# Fitting an antibody to a greasy patch with charged edges

How does a binder cover exposed hydrocarbon while also satisfying the charges beside it? The target is a DUF3572 domain-containing protein from an unclassified Hyphomicrobium, and its largely helical site mixes leucines and alanines with arginines and an aspartate. Burying nonpolar surface is generally favorable, but taking water away from a charge is costly unless a partner replaces it.

Target sequence: MQSDRAESIGVSALLFLAGETDRLVRFLTLTGLGPAELRAESRSPRILAAVLEHLLQDESLLLVFCASDSVPPEDIAPARRLLAEIAGEIDDPEFSA

The starting antibody Fv, with chains VH and VL: VH: QVQLVQSGAEVKKPGASVKVSCKASGYTFTDSYIHWVRQAPGQGLEWMGWIDPEEGTTNYTQMFQGRVTMTRDTSISTAYMEVSRLRSDDTAVYYCAREDEENLIGIVLDVWGKGTTVTVSS VL: QSALTQPPSASGSPGQSVTISCTGTSSYVRLRNFVSWYQQHPGKAPKLMIYEVSKRPSGVPDRFSGSKSGNTASLTVSGLQAEDEADYYCSSVEDLSNPVFGGGTKLTVL

In silico complex, binder last:
């Protein structure tokens, strides 16, 4: 899985959640994220991984997203893992050396 | 009465900088993001970036990263936008616009300043 | 590469209806509830006409309406009047931090 595809899937998933108020509010409530943080970091690998983890915890919502945005369901877990790995690289200066 | 009042027209030479002001009134300045949008003669609207006046955080379009600085002074409810190293193709009308705070999702610009014309010519 | 595509022009006669389209791409913009429309008369600032696809701000006449089907939003101006002659821009987002405008449509009233 390429990093730009994982980012694209993450951004699409975030916009999918944000397109419905009930979905967005539930996501913010369950993750403890604030709306301002989400605005400021809407492309950060950490935020996008959290979005995909949220979908992986709710199979029915995951399948609605995948159908609406033409994403194979089997791509979600690899995309989340890659985004989480990138977020760990950003947070660990020794990794970048 | 919600208003955004912008500074007057500017004429600059290539390589100079310009700083445009946008004074807000009729609402709590720190409650709403301020966006900057420019429009070259005969062209469409081009989004430049936003500032959160409460925190002072900014987000710029990639084209302007490194050349634009957005700031604010909350004591006078005023946002500023500065473009450095001006080129002739920076000639445009520069608008400030307020983001509607009642919209939880999306970006809705409900109040606009009248625009500031910046002309860059040798 | 524009993330939102609008026709460069549209026209209609007084009293008719005209529809202006705005299409996002899956690579840049997937239209959801994030569509706004702005009217701009020559030499004037843009004015918000429609937000959240179909909602009108206070003071905008109900002859301006918005809709969406698939990844295409539409602004419809019914009962066309001379003062409706203006440029019209759609907007949406590339992500929650980054708005994008369409290229604009010049509406001519014949």
């Amino acid at each position: 899985m390429q990093s730009d595809r994982a980012e694209s899937i993450g951004v699409s998933a975030l916009l999918f959640l944000a397109g419905e108020t009930d979905r967005l509010v539930r996501f913010l409530t369950l993750t403890g994220l604030g709306p301002a943080e989400l605005r400021a970091e809407s492309r950060s690998p950490r935020i996008l991984a959290a979005v995909l983890e949220h979908l992986l915890q709710d199979e029915s919502l995951l399948l609605v997203f995948c159908a609406s945005d033409s994403v194979p369901p089997e791509d979600i877990a690899p995309a989340r893992r890659l985004l989480a790995e990138i977020a760990g690289e950003i947070d660990d200066p020794e990794f970048s050396a | 009465q919600v208003q955004l009042v912008q500074s007057g027209a500017e004429v600059k030479k290539p390589g100079a900088s310009v700083k445009v002001s946008c004074k807000a009134s009729g609402y709590t300045f720190t409650d709403s993001y301020i966006h900057w949008v420019r429009q070259a003669p005969g062209q469409g609207l081009e989004w430049m970036g936003w500032i959160d006046p409460e925190e002072g955080t900014t987000n710029y379009t990639q084209m302007f990263q490194g050349r634009v600085t957005m700031t604010r002074d909350t004591s006078i409810s005023t946002a500023y936008m500065e473009v450095s190293r001006l080129r002739s193709d920076d000639t445009a009308v520069y608008y400030c616009a307020r983001e509607d705070e009642e919209n939880l999702i999306g970006i809705v610009l409900d109040v606009w300043g009248k625009g500031t014309t910046v002309t860059v010519s040798s | 590469q524009s993330a939102l595509t609008q026709p460069p022009s549209a026209s209609g006669s007084p009293g008719q209806s005209v529809t202006i389209s705005c299409t996002g791409t899956s690579s840049y913009v997937r239209l959801r509830n994030f569509v706004s429309w702005y009217q701009q008369h020559p030499g004037k600032a843009p004015k918000l006409m429609i937000y959240e696809v179909s909602k009108r701000p206070s003071g905008v006449p109900d002859r301006f309406s918005g809709s969406k089907s698939g990844n295409t939003a539409s602004l419809t101006v019914s009962g066309l009047q001379a003062e409706d002659e203006a440029d019209y821009y759609c907007s949406s987002v590339e992500d929650l931090s980054n708005p994008v405008f369409g290229g604009g449509t010049k509406l001519t009233v014949l």

Residues are numbered sequentially along each chain, without an antibody numbering scheme. Every structure and outcome here is computed, not measured. Each design is built from and compared with the best so far, called the incumbent.

## 1. VH 33, VL 95 and VL 96

The edits are Y to F at VH position 33, D to V at VL position 95 and L to I at VL position 96. VH Y33, in CDR-H1, rests against target R39. In CDR-L3, D95 hydrogen-bonds to target S42 and forms a salt bridge with R43. Its neighbor L96 contacts target L14, L15, A18 and L38, and its backbone hydrogen-bonds to R39.

The predicted result is a large loss in binding relative to the starting design. VH F33 still meets target R39 and adds A36, but VL V95 makes no polar bonds, and I96 loses target L14 and L15. Both VL changes plausibly hurt, though their effects cannot be separated.

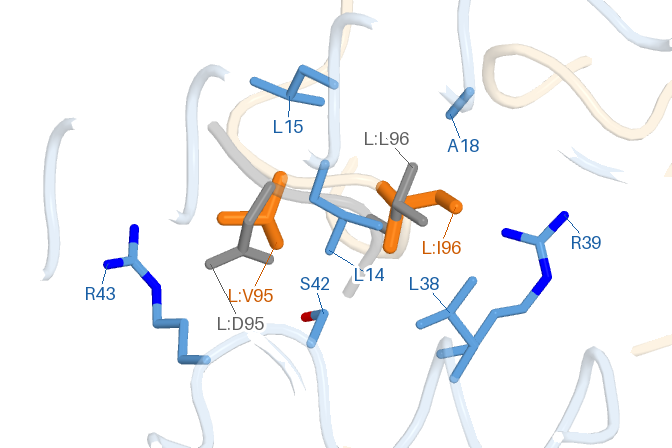
VL L to I at position 96 and D to V at position 95, with old side chains gray, new ones orange and target residues, including L14, L15, S42 and R43, blue. Here and below, any dashes link polar atoms that lie close in one sampled model; the text counts only contacts that most of the models share.

## 2. VH 33 and VL 96

This design changes Y to R at VH position 33, beside target R39, and L to F at VL position 96, among the target's leucines.

Against the incumbent, the computed outcome is strongly negative for binding. No reliable pose emerges, so there are no contacts to interpret. Repulsion between arginines and crowding by the phenyl ring are both possible.

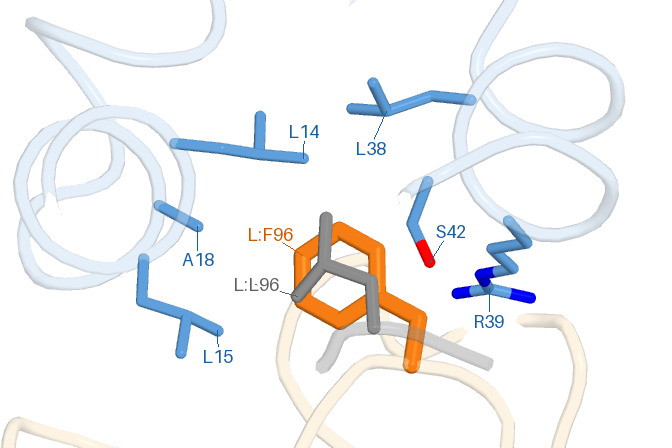
VL L to F at position 96, with target L14, L15, A18 and L38.

## 3. VH 104, VL 32 and VL 97

The edits are L to Y at VH position 104, R to V at VL position 32 and S to A at VL position 97. VH L104, in CDR-H3, touches target L24 and P35. VL R32, in CDR-L1, lies along target L15 and F16, bonds to the S12 and L15 backbone, and pairs with D69. VL S97 hydrogen-bonds to target S42 and the R39 backbone.

Swapped into the incumbent, these changes severely impair predicted binding. VH Y104 keeps only target P35, VL V32 has no lasting contact, and VL A97 merely grazes target R39. The lost polar bonds probably matter, since valine and alanine side chains cannot replace them.

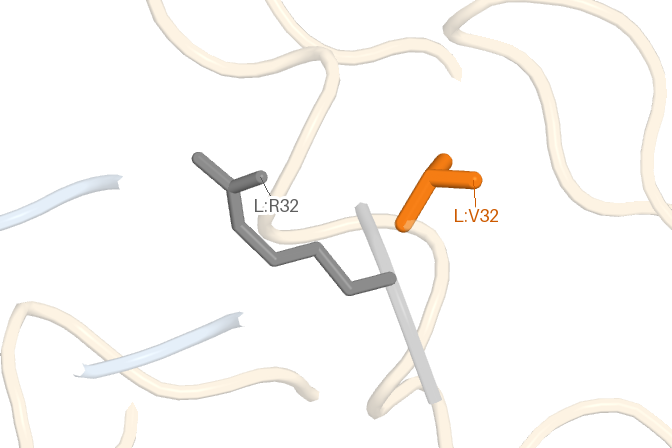
VL R to V at position 32, with the old binder overlaid on the new pose and no target residue near enough to draw.

## 4. VH 55 and VH 106

Here VH changes from E to D at position 55 and from G to P at position 106. E55, in CDR-H2, has no stable contact with the target, while G106, in CDR-H3, just brushes target R39.

As a result, predicted affinity increases, and this design becomes the incumbent. Neither new residue holds a contact. Elsewhere, VL N33 settles against target G19, and VL R32 loses target F16. Proline may stiffen CDR-H3 in a useful shape, but the contacts offer no clear explanation, and the aspartate could also contribute.

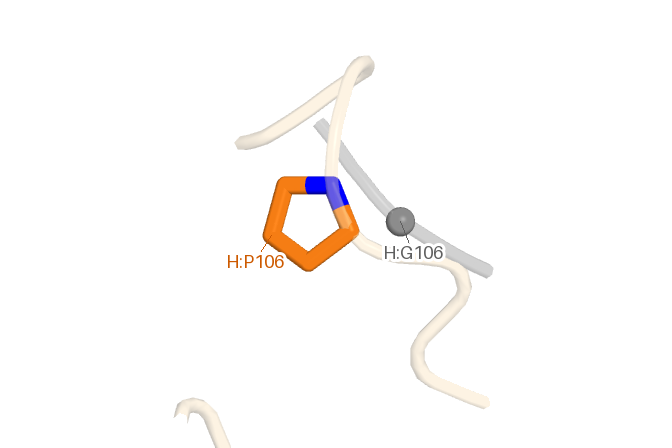
VH G to P at position 106, with no target residue near enough to draw.

## 5. VH 53 and VH 105

The VH edits are P to V at position 53, which makes no regular target contact, and I to H at position 105, which leans on target L24.

With this pair, predicted binding stays about where it was, and the incumbent remains. Neither new residue engages the target, and VL D95 loses its hydrogen bond to target S42. That bond and the isoleucine's contact seem dispensable here, unless something offsets their loss.

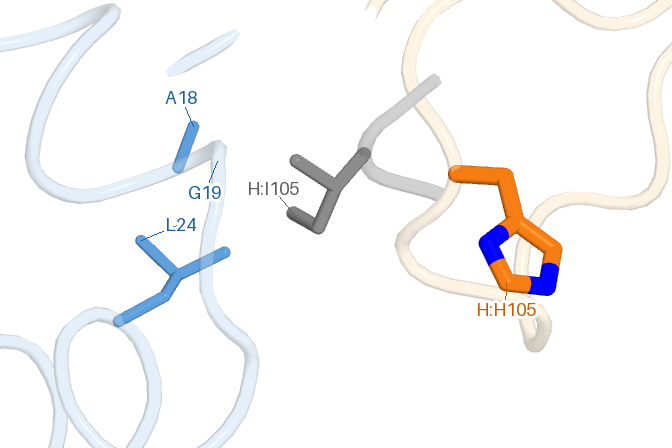
VH I to H at position 105, with target A18, G19 and L24.

## 6. VH 33, VH 107 and VL 34

This design changes Y to R at VH position 33, I to H at VH position 107 and F to V at VL position 34. Both original VH residues flank target R39, while VL F34 covers target L15, A18 and G19.

Modelled binding shows a large loss relative to the incumbent. VH R33 still touches target R39, putting like charges together. VH H107 and VL V34 fall out of contact, and VL L96 loses its backbone bond to target R39. Repulsion and reduced nonpolar burial probably combine.

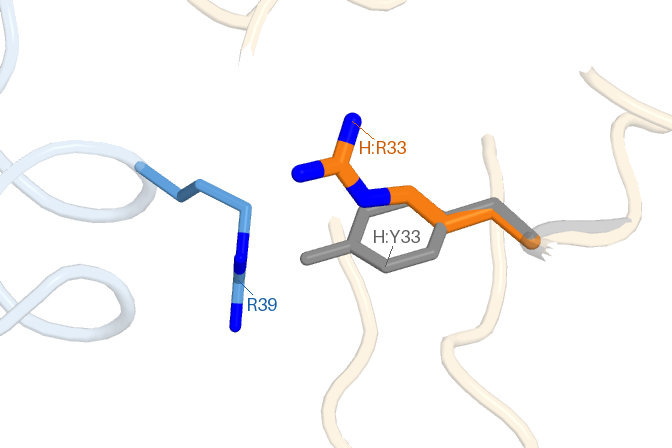
VH Y to R at position 33 beside target R39, with the old binder overlaid on the new pose.

## 7. VL 32 and VL 34

The VL edits are R to E at position 32 and F to M at position 34. In the incumbent, R32 touches target L15 and pairs with D69, and F34 spans target L15, A18 and G19.

The computed outcome is negative for binding. VL E32 contacts target L15 and F16 but brings a negative charge close to D69, while VL M34 no longer covers target G19. Turning attraction into repulsion is a likely cost, as is losing a flat ring over an exposed stretch of helix.

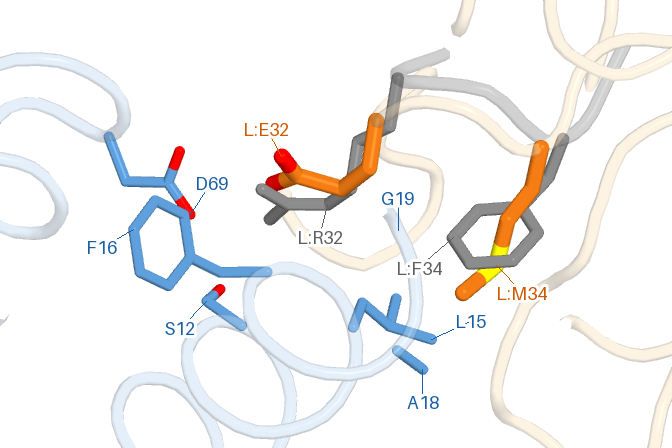
VL R to E at position 32 and F to M at position 34, with target L15, F16, A18, G19 and D69.

## 8. VH 107 and VL 95

The edits are I to T at VH position 107, which lies against target R39, and D to E at VL position 95, which engages target S42 and R43.

Placed in the incumbent, they sharply weaken predicted binding. VH T107 hardly reaches target R39. VL E95 keeps the R43 salt bridge, yet target S42 loses its bonds to VL 95 and S97, and VL L96 loses its A18 contact and R39 backbone bond. The longer acid may displace CDR-L3, or the smaller threonine may leave R39 poorly supported. Conserving charge does not guarantee conserving geometry.

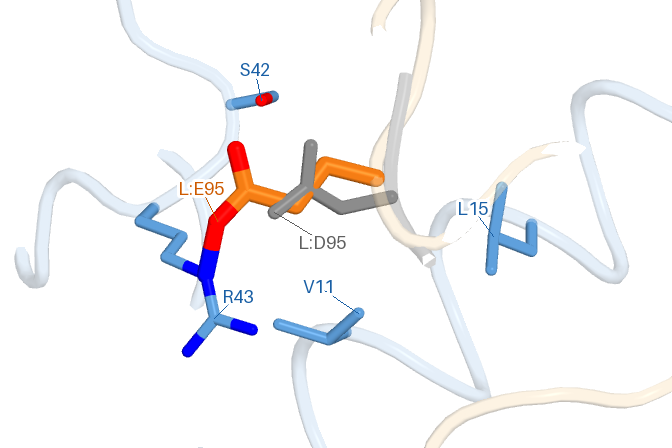
VL D to E at position 95, with target V11, L15, S42 and R43.

## 9. VH 102, VH 106 and VH 107

CDR-H3 receives E to L at position 102, P back to G at position 106 and I to Y at position 107. Of the outgoing residues, only I107 consistently touches the target, at R39.

Predicted affinity falls steeply as a result. VH Y107 still contacts target R39, and L102 and G106 remain unengaged. However, VL D95 no longer nestles against target R43, and VL L96 loses its backbone bond to R39. A bulkier, more flexible CDR-H3 may disturb CDR-L3, but this does not isolate the proline's contribution.

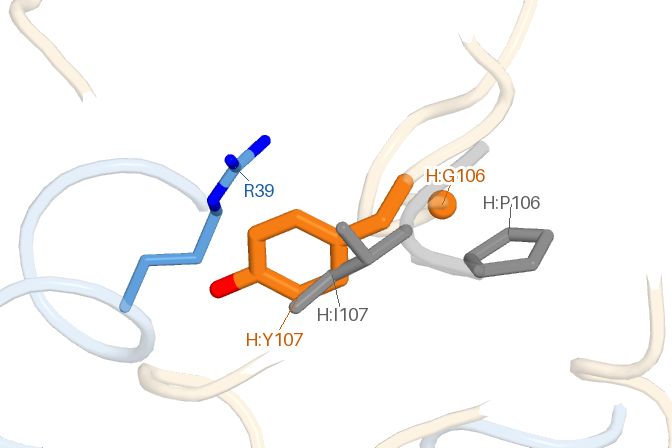
VH I to Y at position 107 and P to G at position 106, with target R39.

## 10. VH 57, VH 105 and VL 34

The edits are T to F at VH position 57, I to L at VH position 105 and F to W at VL position 34. VH T57 skims target A40, VH I105 touches target L24, and VL F34 covers target L15, A18 and G19.

Here, predicted binding gets much worse. Yet VH F57 now sits against target A40, VH L105 reaches target L24, P35 and R39, and VL W34 keeps the old ring's partners. These contacts do not explain the loss, a reminder that more contact need not mean a better fit.

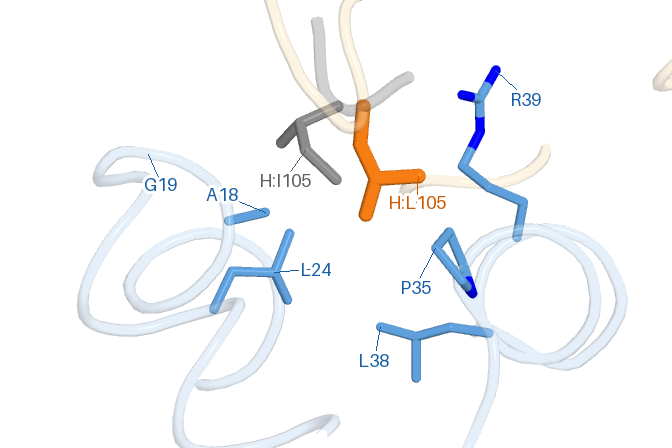
VH I to L at position 105, with target L24, P35 and R39.

## 11. VL 95 and VL 97

This design changes D to Q at VL position 95 and S to T at VL position 97. Together, the original residues bond to target S42, R43 and the R39 backbone.

The predicted result is a large loss in binding, with no dependable pose. Glutamine removes a charge and adds length, and threonine adds a methyl beside the hydroxyl. Either might upset a closely fitted polar network.

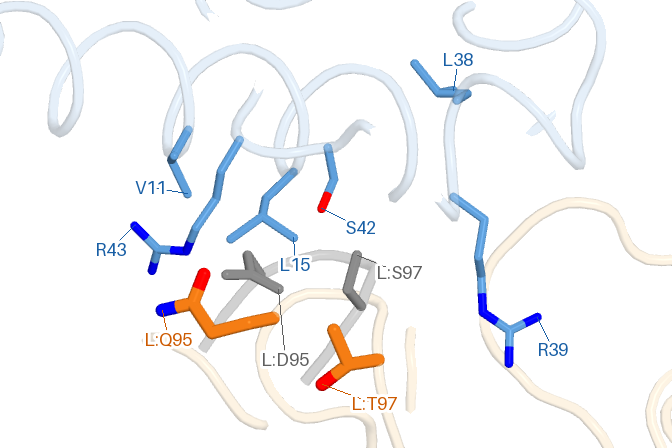
VL D to Q at position 95 and S to T at position 97, with target R39, S42 and R43.

## 12. VH 105, VL 96 and VL 97

The edits are I to Y at VH position 105, L to V at VL position 96 and S to L at VL position 97. These positions contact target L24, the L14/L15/A18 patch and R39/S42, respectively.

Computed binding is far weaker than the incumbent's, and the pose shifts. VH Y105 only grazes target T21. VL V96 now meets target V11, L14 and S42, while VL L97 touches R39 without hydrogen-bonding. VL D95 also loses its bond to target S42. A shorter anchor and a missing hydroxyl may let CDR-L3 slip.

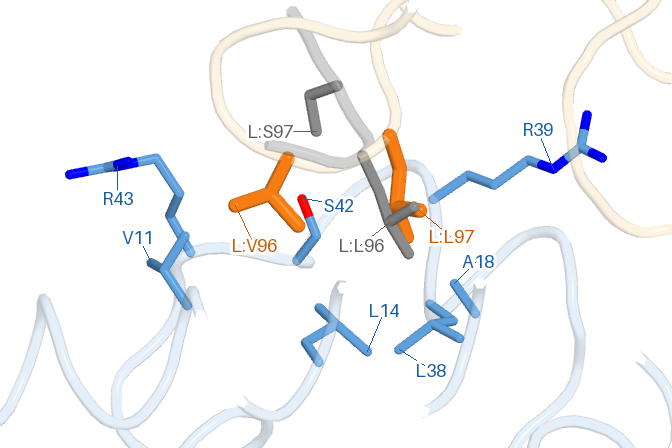
VL L to V at position 96 and S to L at position 97, with target V11, L14, R39 and S42.

## 13. VH 53, VH 54 and VH 99

VH changes from P to A at position 53, E to D at position 54 and E to D at position 99. The first two sit in CDR-H2 without stable target contacts, while E99, in CDR-H3, forms a salt bridge with target R39.

Swapped in, these edits boost predicted binding, giving a new incumbent. VH D99 keeps the salt bridge, A53 and D54 stay unengaged, and VL N33 loses its close fit against target G19. The shorter acid may hold R39 with less flexibility to surrender, although the CDR-H2 edits could equally be responsible.

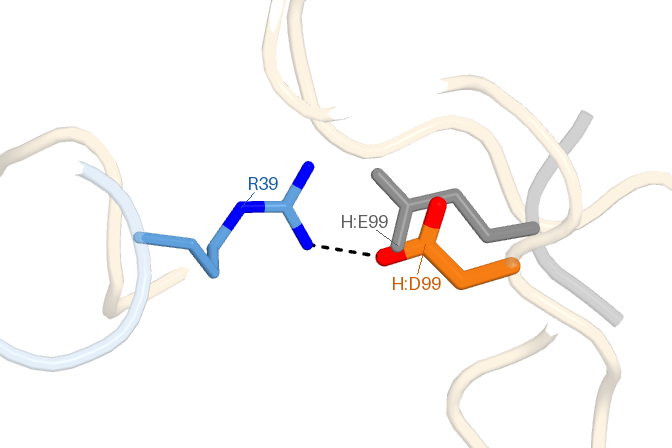
VH E to D at position 99, with target R39.

## 14. VH 57 and VL 95

The edits are T to E at VH position 57, which lightly touches target A40, and D to T at VL position 95, the partner of target S42 and R43.

Predicted affinity decreases. VH E57 finds no partner, and VL T95 contacts target V11 and R43 without the old polar bonds. VL L96 also loses its backbone bond to target R39. New contacts from VL Y28 to target S8, and from VL R32 to the target S12 backbone, apparently fail to compensate.

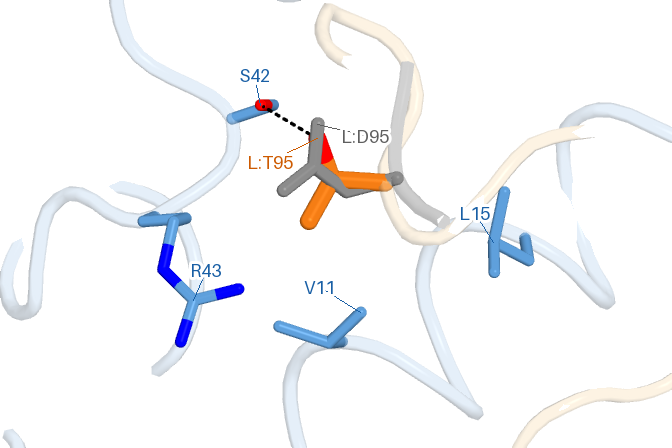
VL D to T at position 95, with target V11, S42 and R43.

## 15. VL 30, VL 32 and VL 93

The VL edits are R to F at position 30, R to Q at position 32 and V to I at position 93. R30 now only brushes target S68 and D69, R32 touches target L15 and pairs with D69, and V93 skims target L15.

With these changes, modelled binding gets worse. VL F30 has no lasting contact, Q32 lies along target L15, F16 and G19, and I93 meets target L15. VL L31 gains target D69, but VL N33 loses its bond to the target G19 backbone. Leaving D69 without a positive partner probably outweighs the added packing.

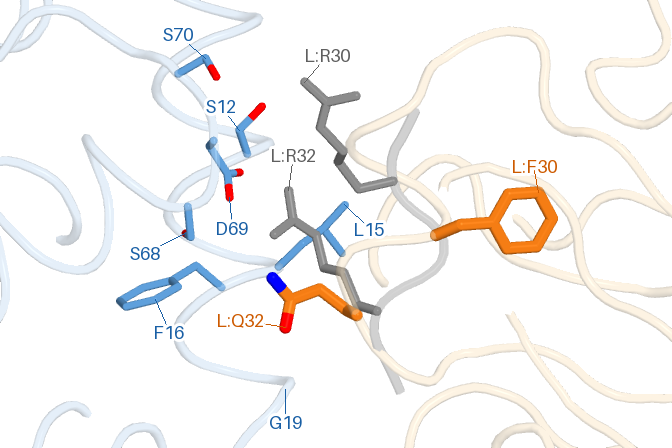
VL R to Q at position 32 and R to F at position 30, with target L15, F16, G19, S68 and D69.

## 16. VH 57 and VL 95

This design changes T to R at VH position 57, near target A40, and D to Y at VL position 95, which bonds to target S42 and R43.

The prediction is a large loss in binding, and no trustworthy pose is found. Adding a positive charge and removing an acid plausibly both work against this arginine-bearing surface, and the extra bulk may also interfere.

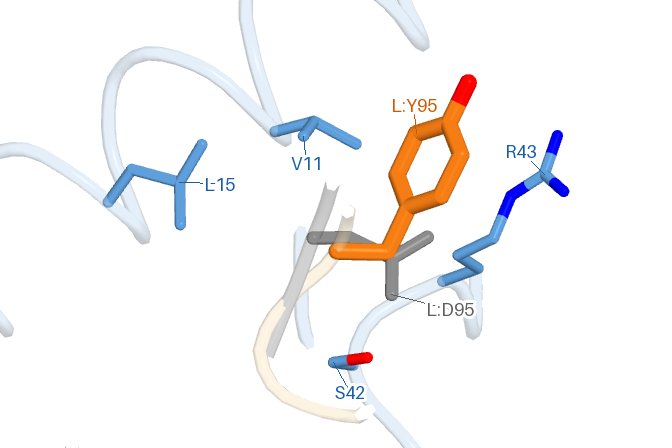
VL D to Y at position 95, with target V11, L15, S42 and R43.

## The resulting antibody

Design 13 is the best overall, with a confidently modelled interface and predicted binding far better than the start's. It carries VH D55 and P106 from design 4, plus VH A53, D54 and D99. VL is unchanged.

Its sequence: VH: QVQLVQSGAEVKKPGASVKVSCKASGYTFTDSYIHWVRQAPGQGLEWMGWIDADDGTTNYTQMFQGRVTMTRDTSISTAYMEVSRLRSDDTAVYYCARDDEENLIPIVLDVWGKGTTVTVSS VL: QSALTQPPSASGSPGQSVTISCTGTSSYVRLRNFVSWYQQHPGKAPKLMIYEVSKRPSGVPDRFSGSKSGNTASLTVSGLQAEDEADYYCSSVEDLSNPVFGGGTKLTVL

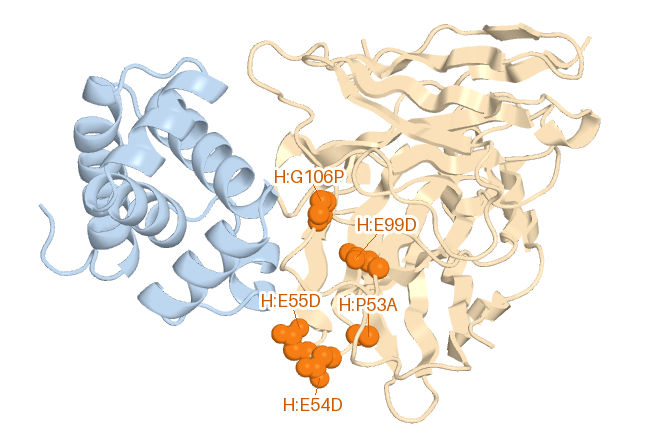
The final complex, with the target pale blue, the binder pale orange and side chains that differ from the start as orange spheres.

## What this target wants

The predictions favor surrounding target R39 with aromatic VH Y33 and W50, aliphatic VH I107 and an acid at VH 99, where the best design has aspartate. On the nonpolar surface, they favor VL L96 against target L14, L15 and A18, VL F34 over L15, A18 and G19, and VH L104 against L24, L28 and P35.

At the edges, they favor a short acid at VL 95 for target R43, a small hydroxyl at VL 97 for target S42 and the R39 backbone, and arginine at VL 32 for target D69. VL N33 adds a hydrogen bond to the target G19 backbone.

The predictions discourage like charges near target R39 or D69, reshaping VL 95 to 97, and adding bulk merely to gain contact. Because edits always come in groups, these preferences are inferences. The predicted gains come with subtle VH loop changes that leave the main contacts in place.